# Designing a nanobody against ribosomal protein bL17

The starting design is a 117-residue nanobody modelled against large ribosomal subunit protein bL17 from the PVC group of bacteria. All structures and binding effects described here are computed, and none has been observed in an experiment.

Target sequence: MRHKRIAKKFGRSTSHRKALMSSLVTNLIINSSIKTTLPKAKQARRDAEKMVTLARKGTLAARRLAASRLQSPAAVRILFDSVVPAMEGRPGGYTRIYKLGHRTGDGAEMCLLQWVVTPKKPEASAEKAAPEAESEKKA

Starting nanobody: QVQLQESGGGLVQPGGSLRLSCAASGFTSNINYMRWYRQAPGEEREFVAFINISSGYTNYADSVKGRFTISRDNGKNTLYLQMNSLKPEDTAVYFCVANLYDGPPSWGQGTQVTVSS

Numbering runs sequentially along each chain and follows no antibody scheme. The nanobody straddles two stretches of the target, each running from helix into loop: Ala55 to Ala61, and Phe80 to Gly89. In CDR1, Asn32 hydrogen bonds to the backbone of target Gly58, and Tyr33 to that of target Ala55 and Phe80. The binder's Arg35 forms a salt bridge with target Glu88 but also lies near the like charge of target Arg56. Framework residues Tyr37 and Phe47 meet that same glutamate. CDR2 covers target Asp81 and Pro85, while Tyr101 of CDR3 rests against target Leu60.

## CDR1 and CDR2 across the two stretches

The first variant pairs Phe50→Met with Thr58→Asn in CDR2 and is predicted to be very harmful. It cannot be placed reliably on the target. Originally Phe50 lies against target Pro85, whereas the binder's Thr58 makes no lasting contact. Trading a flat ring for a flexible chain is the likelier cause, although the pair cannot be separated.

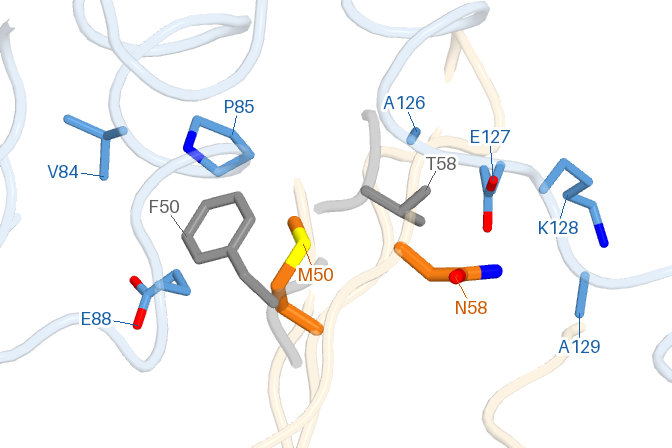
Phe50→Met and Thr58→Asn with target Val84, Pro85 and Glu88; in the close-ups, old side chains are gray, new ones orange and target residues blue. Each close-up shows one of several predicted models, with close polar atoms joined by dashes; the discussion ignores those that don't recur across predictions.

Asn32→Ser, in CDR1, is predicted to stabilize the complex. Serine keeps the hydrogen bond to the backbone of target Gly58 and also nestles against that residue. The pose shifts, and the binder's Asn52 gains a hydrogen bond to the backbone of target Phe80. A shorter polar side chain may let the loop approach the glycine more closely. This variant becomes the running best.

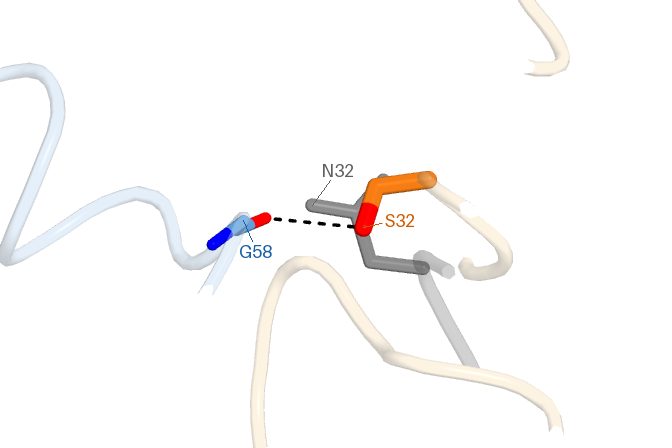
Asn32→Ser beside target Gly58.

With Ser55→Val and Tyr57→Val in CDR2, the nanobody is expected to be a stronger binder. Position 55 exchanges a hydrogen bond to the backbone of target Asp81 for packing against that residue, and still touches target Pro122. Position 57 stays on target Pro85, leaving Ala86 and reaching Pro122. As the pose adjusts, the binder's Tyr33 picks up a hydrogen bond to the backbone of target Phe80. Compact nonpolar groups plausibly suit the proline rings, but neither valine can be credited alone. Both are carried forward.

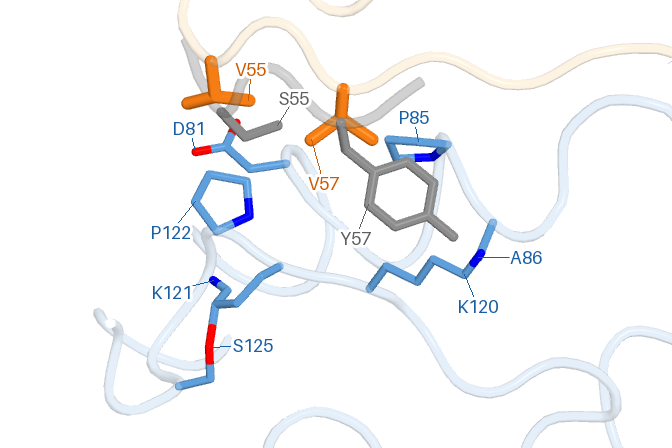
Ser55→Val and Tyr57→Val with target Asp81, Pro85, Ala86 and Pro122.

Phe50→Leu together with Val55→Ile is predicted to destabilize the complex severely, leaving no dependable pose. In the running best, Phe50 spans target Val84, Pro85 and Glu88, and Val55 touches target Asp81 and Pro122. Both replacements remain hydrophobic, so shape may be the problem. This is another setback involving the ring at position 50, though isoleucine could contribute.

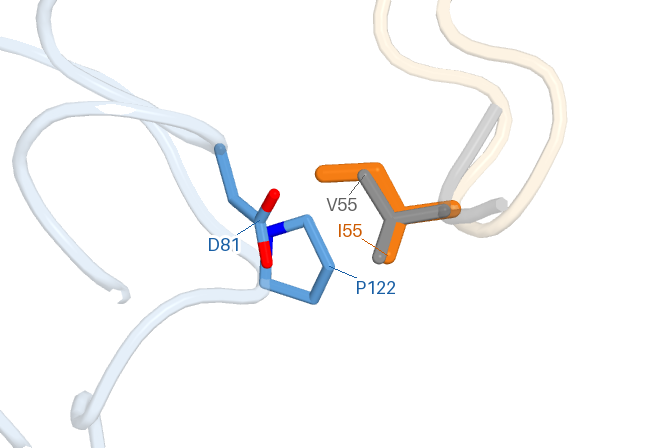
Val55→Ile near target Asp81 and Pro122, overlaid on the earlier design's pose.

Combining Tyr33→Asn in CDR1 with Asn59→Asp in CDR2 is expected to hurt badly. No convincing complex emerges. Tyr33 normally hydrogen bonds to the backbone of target Ala55 and Phe80 while lying against Arg56, Gly58 and Val84, a span too long for asparagine. The binder's Asn59 bonds to the backbone of target Pro85, and aspartate cannot donate a hydrogen to a carbonyl. Either loss could be responsible.

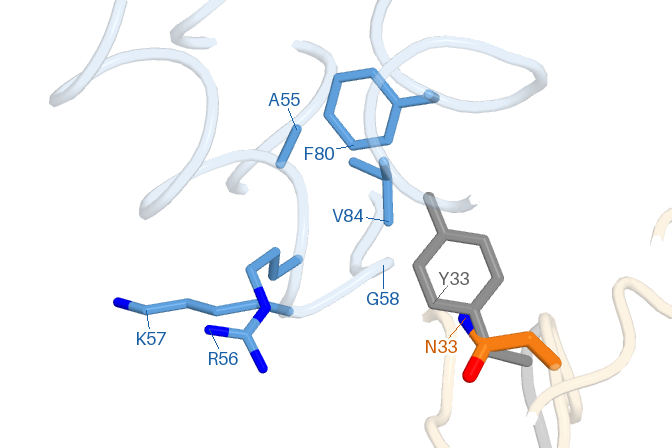
Tyr33→Asn among target Ala55, Arg56, Gly58, Phe80 and Val84, overlaid on the earlier design's pose.

A variant carrying Val55→Leu in CDR2 and Asn99→Thr in CDR3 is expected to be a much weaker binder. Its position on the target is uncertain. Val55 sits against target Asp81 and Pro122, and Asn99 only grazes target Arg56 and Lys57. Leucine might crowd its neighbours, or threonine might disturb CDR3, but these modest contacts do not explain so large an effect.

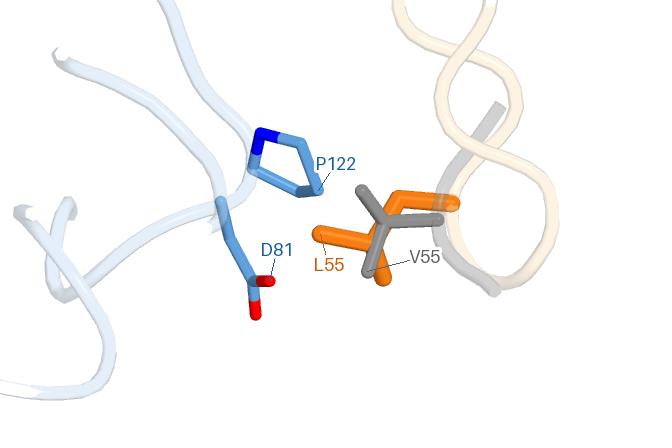
Val55→Leu near target Asp81 and Pro122, overlaid on the earlier design's pose.

On its own, Tyr33→Leu is predicted to be very harmful, and the nanobody again finds no well-defined placement. Leucine is hydrophobic, but it has neither the flat ring that lies among target Arg56, Gly58 and Val84 nor the hydroxyl that reaches the target backbone. This single replacement implicates position 33 directly, probably because tyrosine ties the two stretches together.

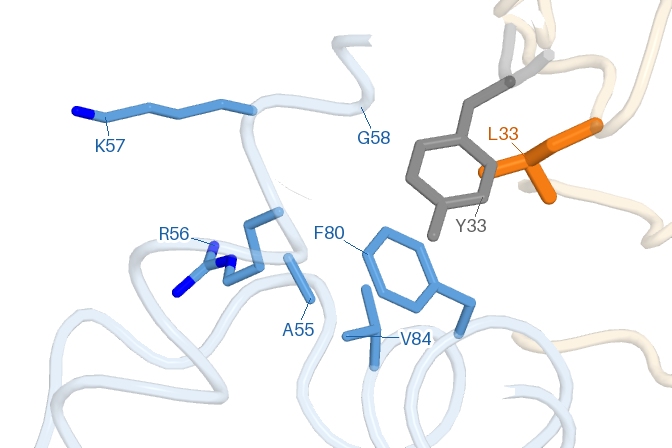
Tyr33→Leu with target Ala55, Arg56, Lys57, Gly58, Phe80 and Val84.

## CDR3 and the rim of the interface

Ser54→Tyr in CDR2 plus Asn99→Ser in CDR3 is expected to hurt. Ser99 turns a glancing contact into a hydrogen bond with the backbone of target Lys57. However, Tyr54 finds no regular partner where serine brushes target Asp81, and the binder's Tyr33 loses its bond to target Ala55. A new hydrogen bond evidently does not guarantee a better prediction overall.

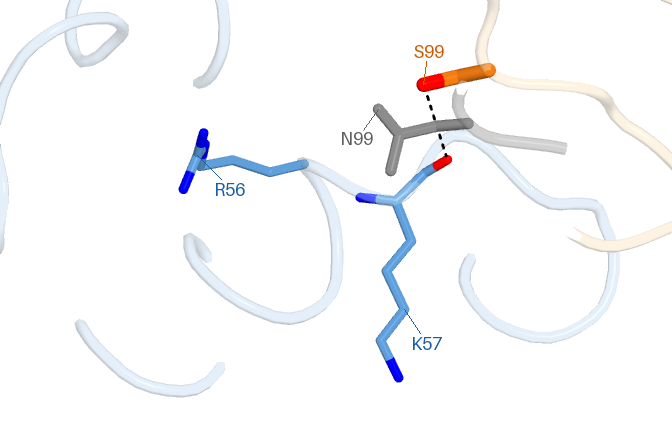
Asn99→Ser beside target Arg56 and Lys57.

The pair Ser32→Gly and Asn99→Tyr is predicted to destabilize the complex. Without a side chain, position 32 loses its hydrogen bond to target Gly58. The large ring at position 99 offers little in return, merely skimming target Lys57. The missing serine bond is a reasonable explanation, though the tyrosine may share the blame.

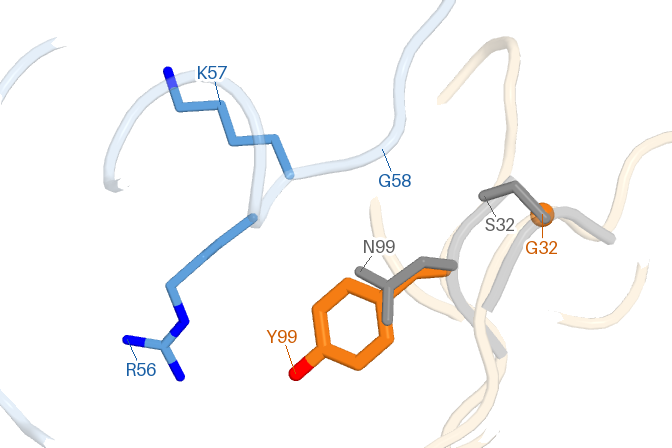
Ser32→Gly and Asn99→Tyr with target Arg56, Lys57 and Gly58.

Asn59→Ser in CDR2 with Tyr101→Gly in CDR3 is predicted to be helpful. Ser59 preserves the hydrogen bond to the backbone of target Pro85 and adds packing against it. Gly101 gives up the tyrosine's packing and backbone hydrogen bond with target Leu60, and only brushes target Thr59. Elsewhere, Tyr33 settles against target Phe80 and Asn99 against target Lys57, while Tyr33's bond to target Ala55 and Val55's packing on target Asp81 are lost. Smaller side chains may allow a closer fit at the centre, although their separate effects are unknown. Both join the running best.

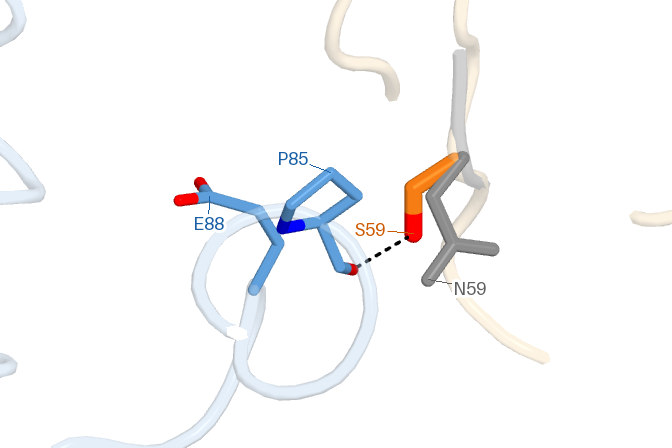
Asn59→Ser near target Pro85 and Glu88, with the old binder overlaid on the new pose.

Val55→Ser in CDR2 and Leu100→Pro in CDR3 are together predicted to be harmless, with no real gain. By now Val55 only grazes target Asp81, as Leu100 does target Thr59, and neither new residue holds a contact. The binder's Asn99 also loses its packing against target Lys57. So little is given up that the neutral result seems reasonable, and the running best stays.

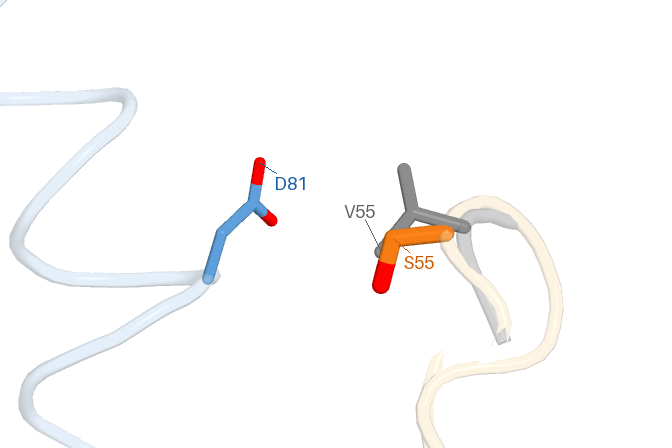
Val55→Ser near target Asp81.

Leu100→Pro alone is expected neither to help nor to hurt. Its faint contact with target Thr59 disappears, and the binder's Asn99 moves from target Lys57 to Thr59. Alongside the previous variant, this suggests that neither Leu100 nor Val55 contributes much in the current pose. The proline is not retained.

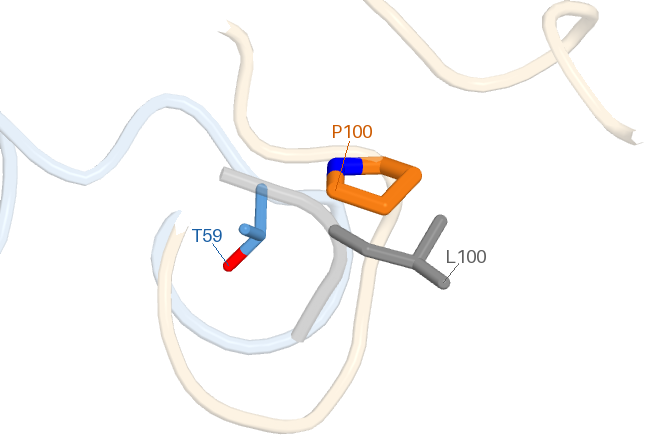
Leu100→Pro near target Thr59.

## The CDR2 turn and CDR3

With Ser54→Thr and Gly56→Asn, both in the CDR2 turn, the design is expected to be a weaker binder. Neither position touches the target consistently before or after, so the contacts offer no explanation. Glycine accommodates unusual backbone angles, and an altered turn is one possibility.

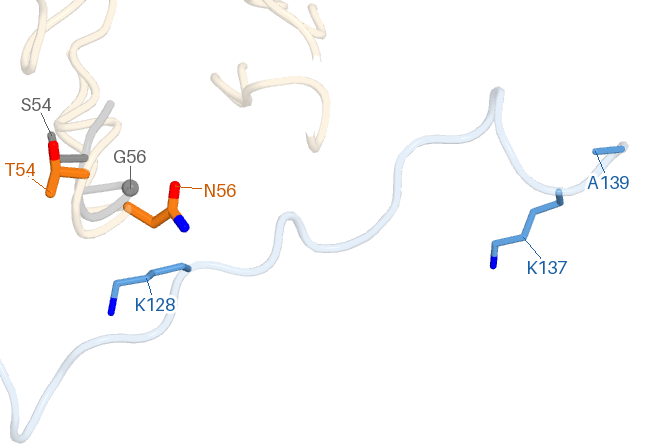
Ser54→Thr and Gly56→Asn with target Lys128, Lys137 and Ala139.

Gly56→Pro in CDR2 alongside Asn99→Leu in CDR3 is predicted to destabilize the complex greatly. No trustworthy pose remains. The binder's Gly56 has no regular target partner, but proline would sharply restrict its backbone. Leucine puts a nonpolar group where Asn99 lies against target Lys57. Either change could account for the result.

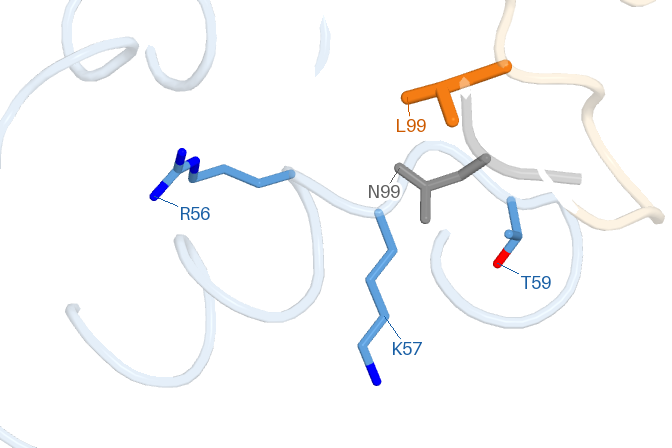
Asn99→Leu with target Arg56, Lys57 and Thr59.

Asn52→Arg and Ser54→Gln, both in CDR2, are expected to hurt a great deal, and the binding mode becomes uncertain. Asn52 hydrogen bonds to target Asp81, while Ser54 has no lasting partner. Arginine might seem a natural match for aspartate, but it may be too long for a space that asparagine already bridges. The glutamine's share is unresolved.

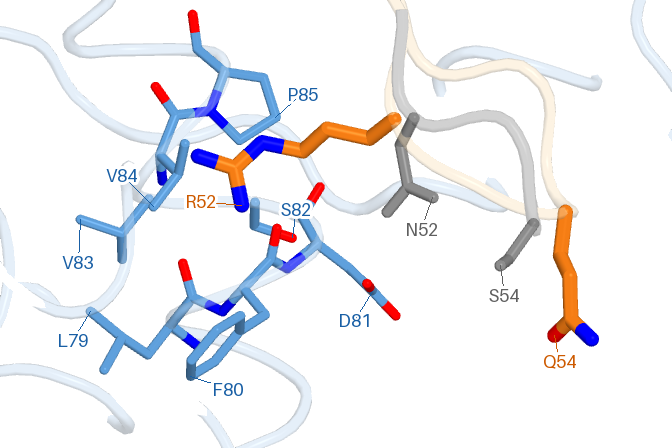
Asn52→Arg and Ser54→Gln beside target residues Leu79 to Pro85, overlaid on the earlier design's pose.

In CDR3, Gly101→Ser with Asp102→Gly is predicted to be very harmful. The pose shifts. Ser101 brushes target Ala61 as well as Thr59, while position 102 trades light contacts with target Lys57 and Ala61 for one with Thr59. Such faint contacts explain little. Moving the glycine may reshape the loop, and removing the aspartate may cost some attraction to the lysine.

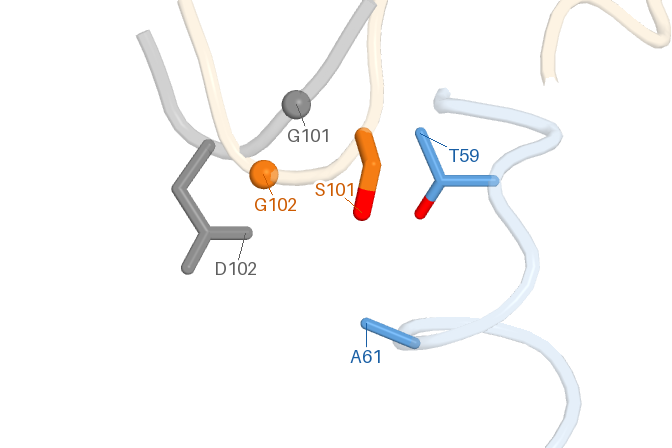
Gly101→Ser and Asp102→Gly with target Thr59 and Ala61, with the old binder overlaid on the new pose.

## The centre of the interface

The variant with Tyr33→Met and Ser54→Thr is expected to be a far weaker binder and has no reliable placement. Here Tyr33 lies among target Arg56, Lys57, Gly58, Phe80 and Val84 and hydrogen bonds to the backbone of Phe80, whereas Ser54 has no regular contact. Methionine, like leucine, lacks both ring and hydroxyl. That makes it the main suspect, although Thr54 also appears in an earlier unfavorable pair.

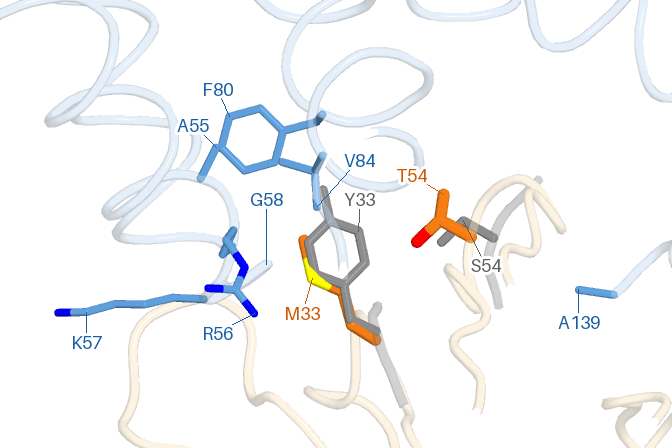
Tyr33→Met and Ser54→Thr with target Arg56, Gly58, Phe80 and Val84, overlaid on the earlier design's pose.

Phe50→Leu by itself is predicted to destabilize the complex substantially. Leucine still meets target Pro85 and Glu88 but no longer reaches Val84. The pose shifts, and the binder's Tyr33 loses target Lys57. New packing by Ser32 on target Gly58 and Val55 on target Asp81 does not compensate. The broad ring seems to hold the nanobody in register, which also fits the earlier pairs containing Met50 or Leu50.

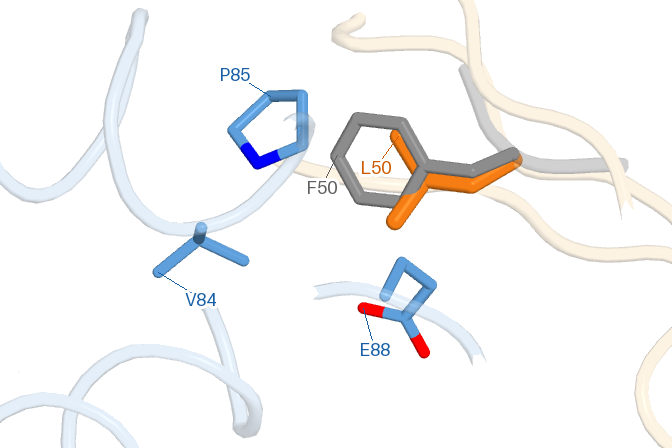
Phe50→Leu with target Val84, Pro85 and Glu88.

## What the predictions favor against bL17

The best design overall carries Asn32→Ser, Ser55→Val, Tyr57→Val, Asn59→Ser and Tyr101→Gly. It is expected to be a much stronger binder than the start, and its interface is modelled with confidence.

Final nanobody: QVQLQESGGGLVQPGGSLRLSCAASGFTSNISYMRWYRQAPGEEREFVAFINISVGVTSYADSVKGRFTISRDNGKNTLYLQMNSLKPEDTAVYFCVANLGDGPPSWGQGTQVTVSS

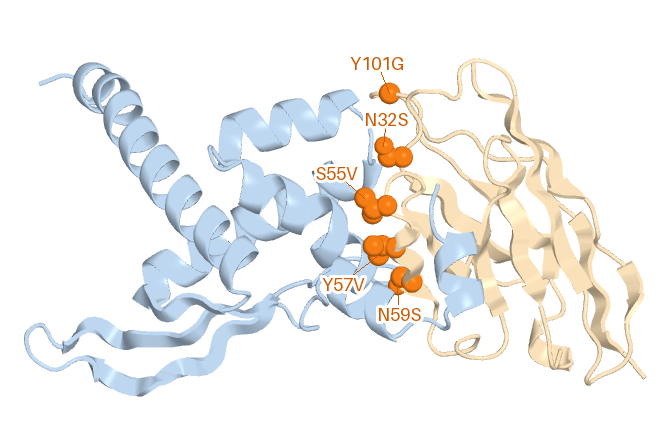
The whole final complex, with the target pale blue, the binder pale orange and side chains that differ from the start as orange spheres.

The predictions favor two aromatic anchors on the binder. Tyr33 links the target's Arg56 to Gly58 stretch with Phe80 and Val84, and Phe50 covers target Val84, Pro85 and Glu88. Leucine alone is predicted to be very harmful at either position, so hydrophobicity is not enough.

Around these anchors, short side chains are favored: serine at 32 facing target Gly58, Asn52 bonding to target Asp81, and Val57 and Ser59 against target Pro85. Gly101 suits CDR3, though it arrives together with Ser59. The binder's Arg35 and Phe47 engage target Glu88 in both the starting and final designs, but no variant tests them. Binder position 100 tolerates proline, and position 55 tolerates serine alongside it.

Above all, the predictions argue against losing either aromatic anchor. They also advise caution with larger residues at binder positions 52, 54 and 55, and with replacing Gly56, Asn99 or the Gly101 and Asp102 pair, although that evidence comes entirely from paired replacements.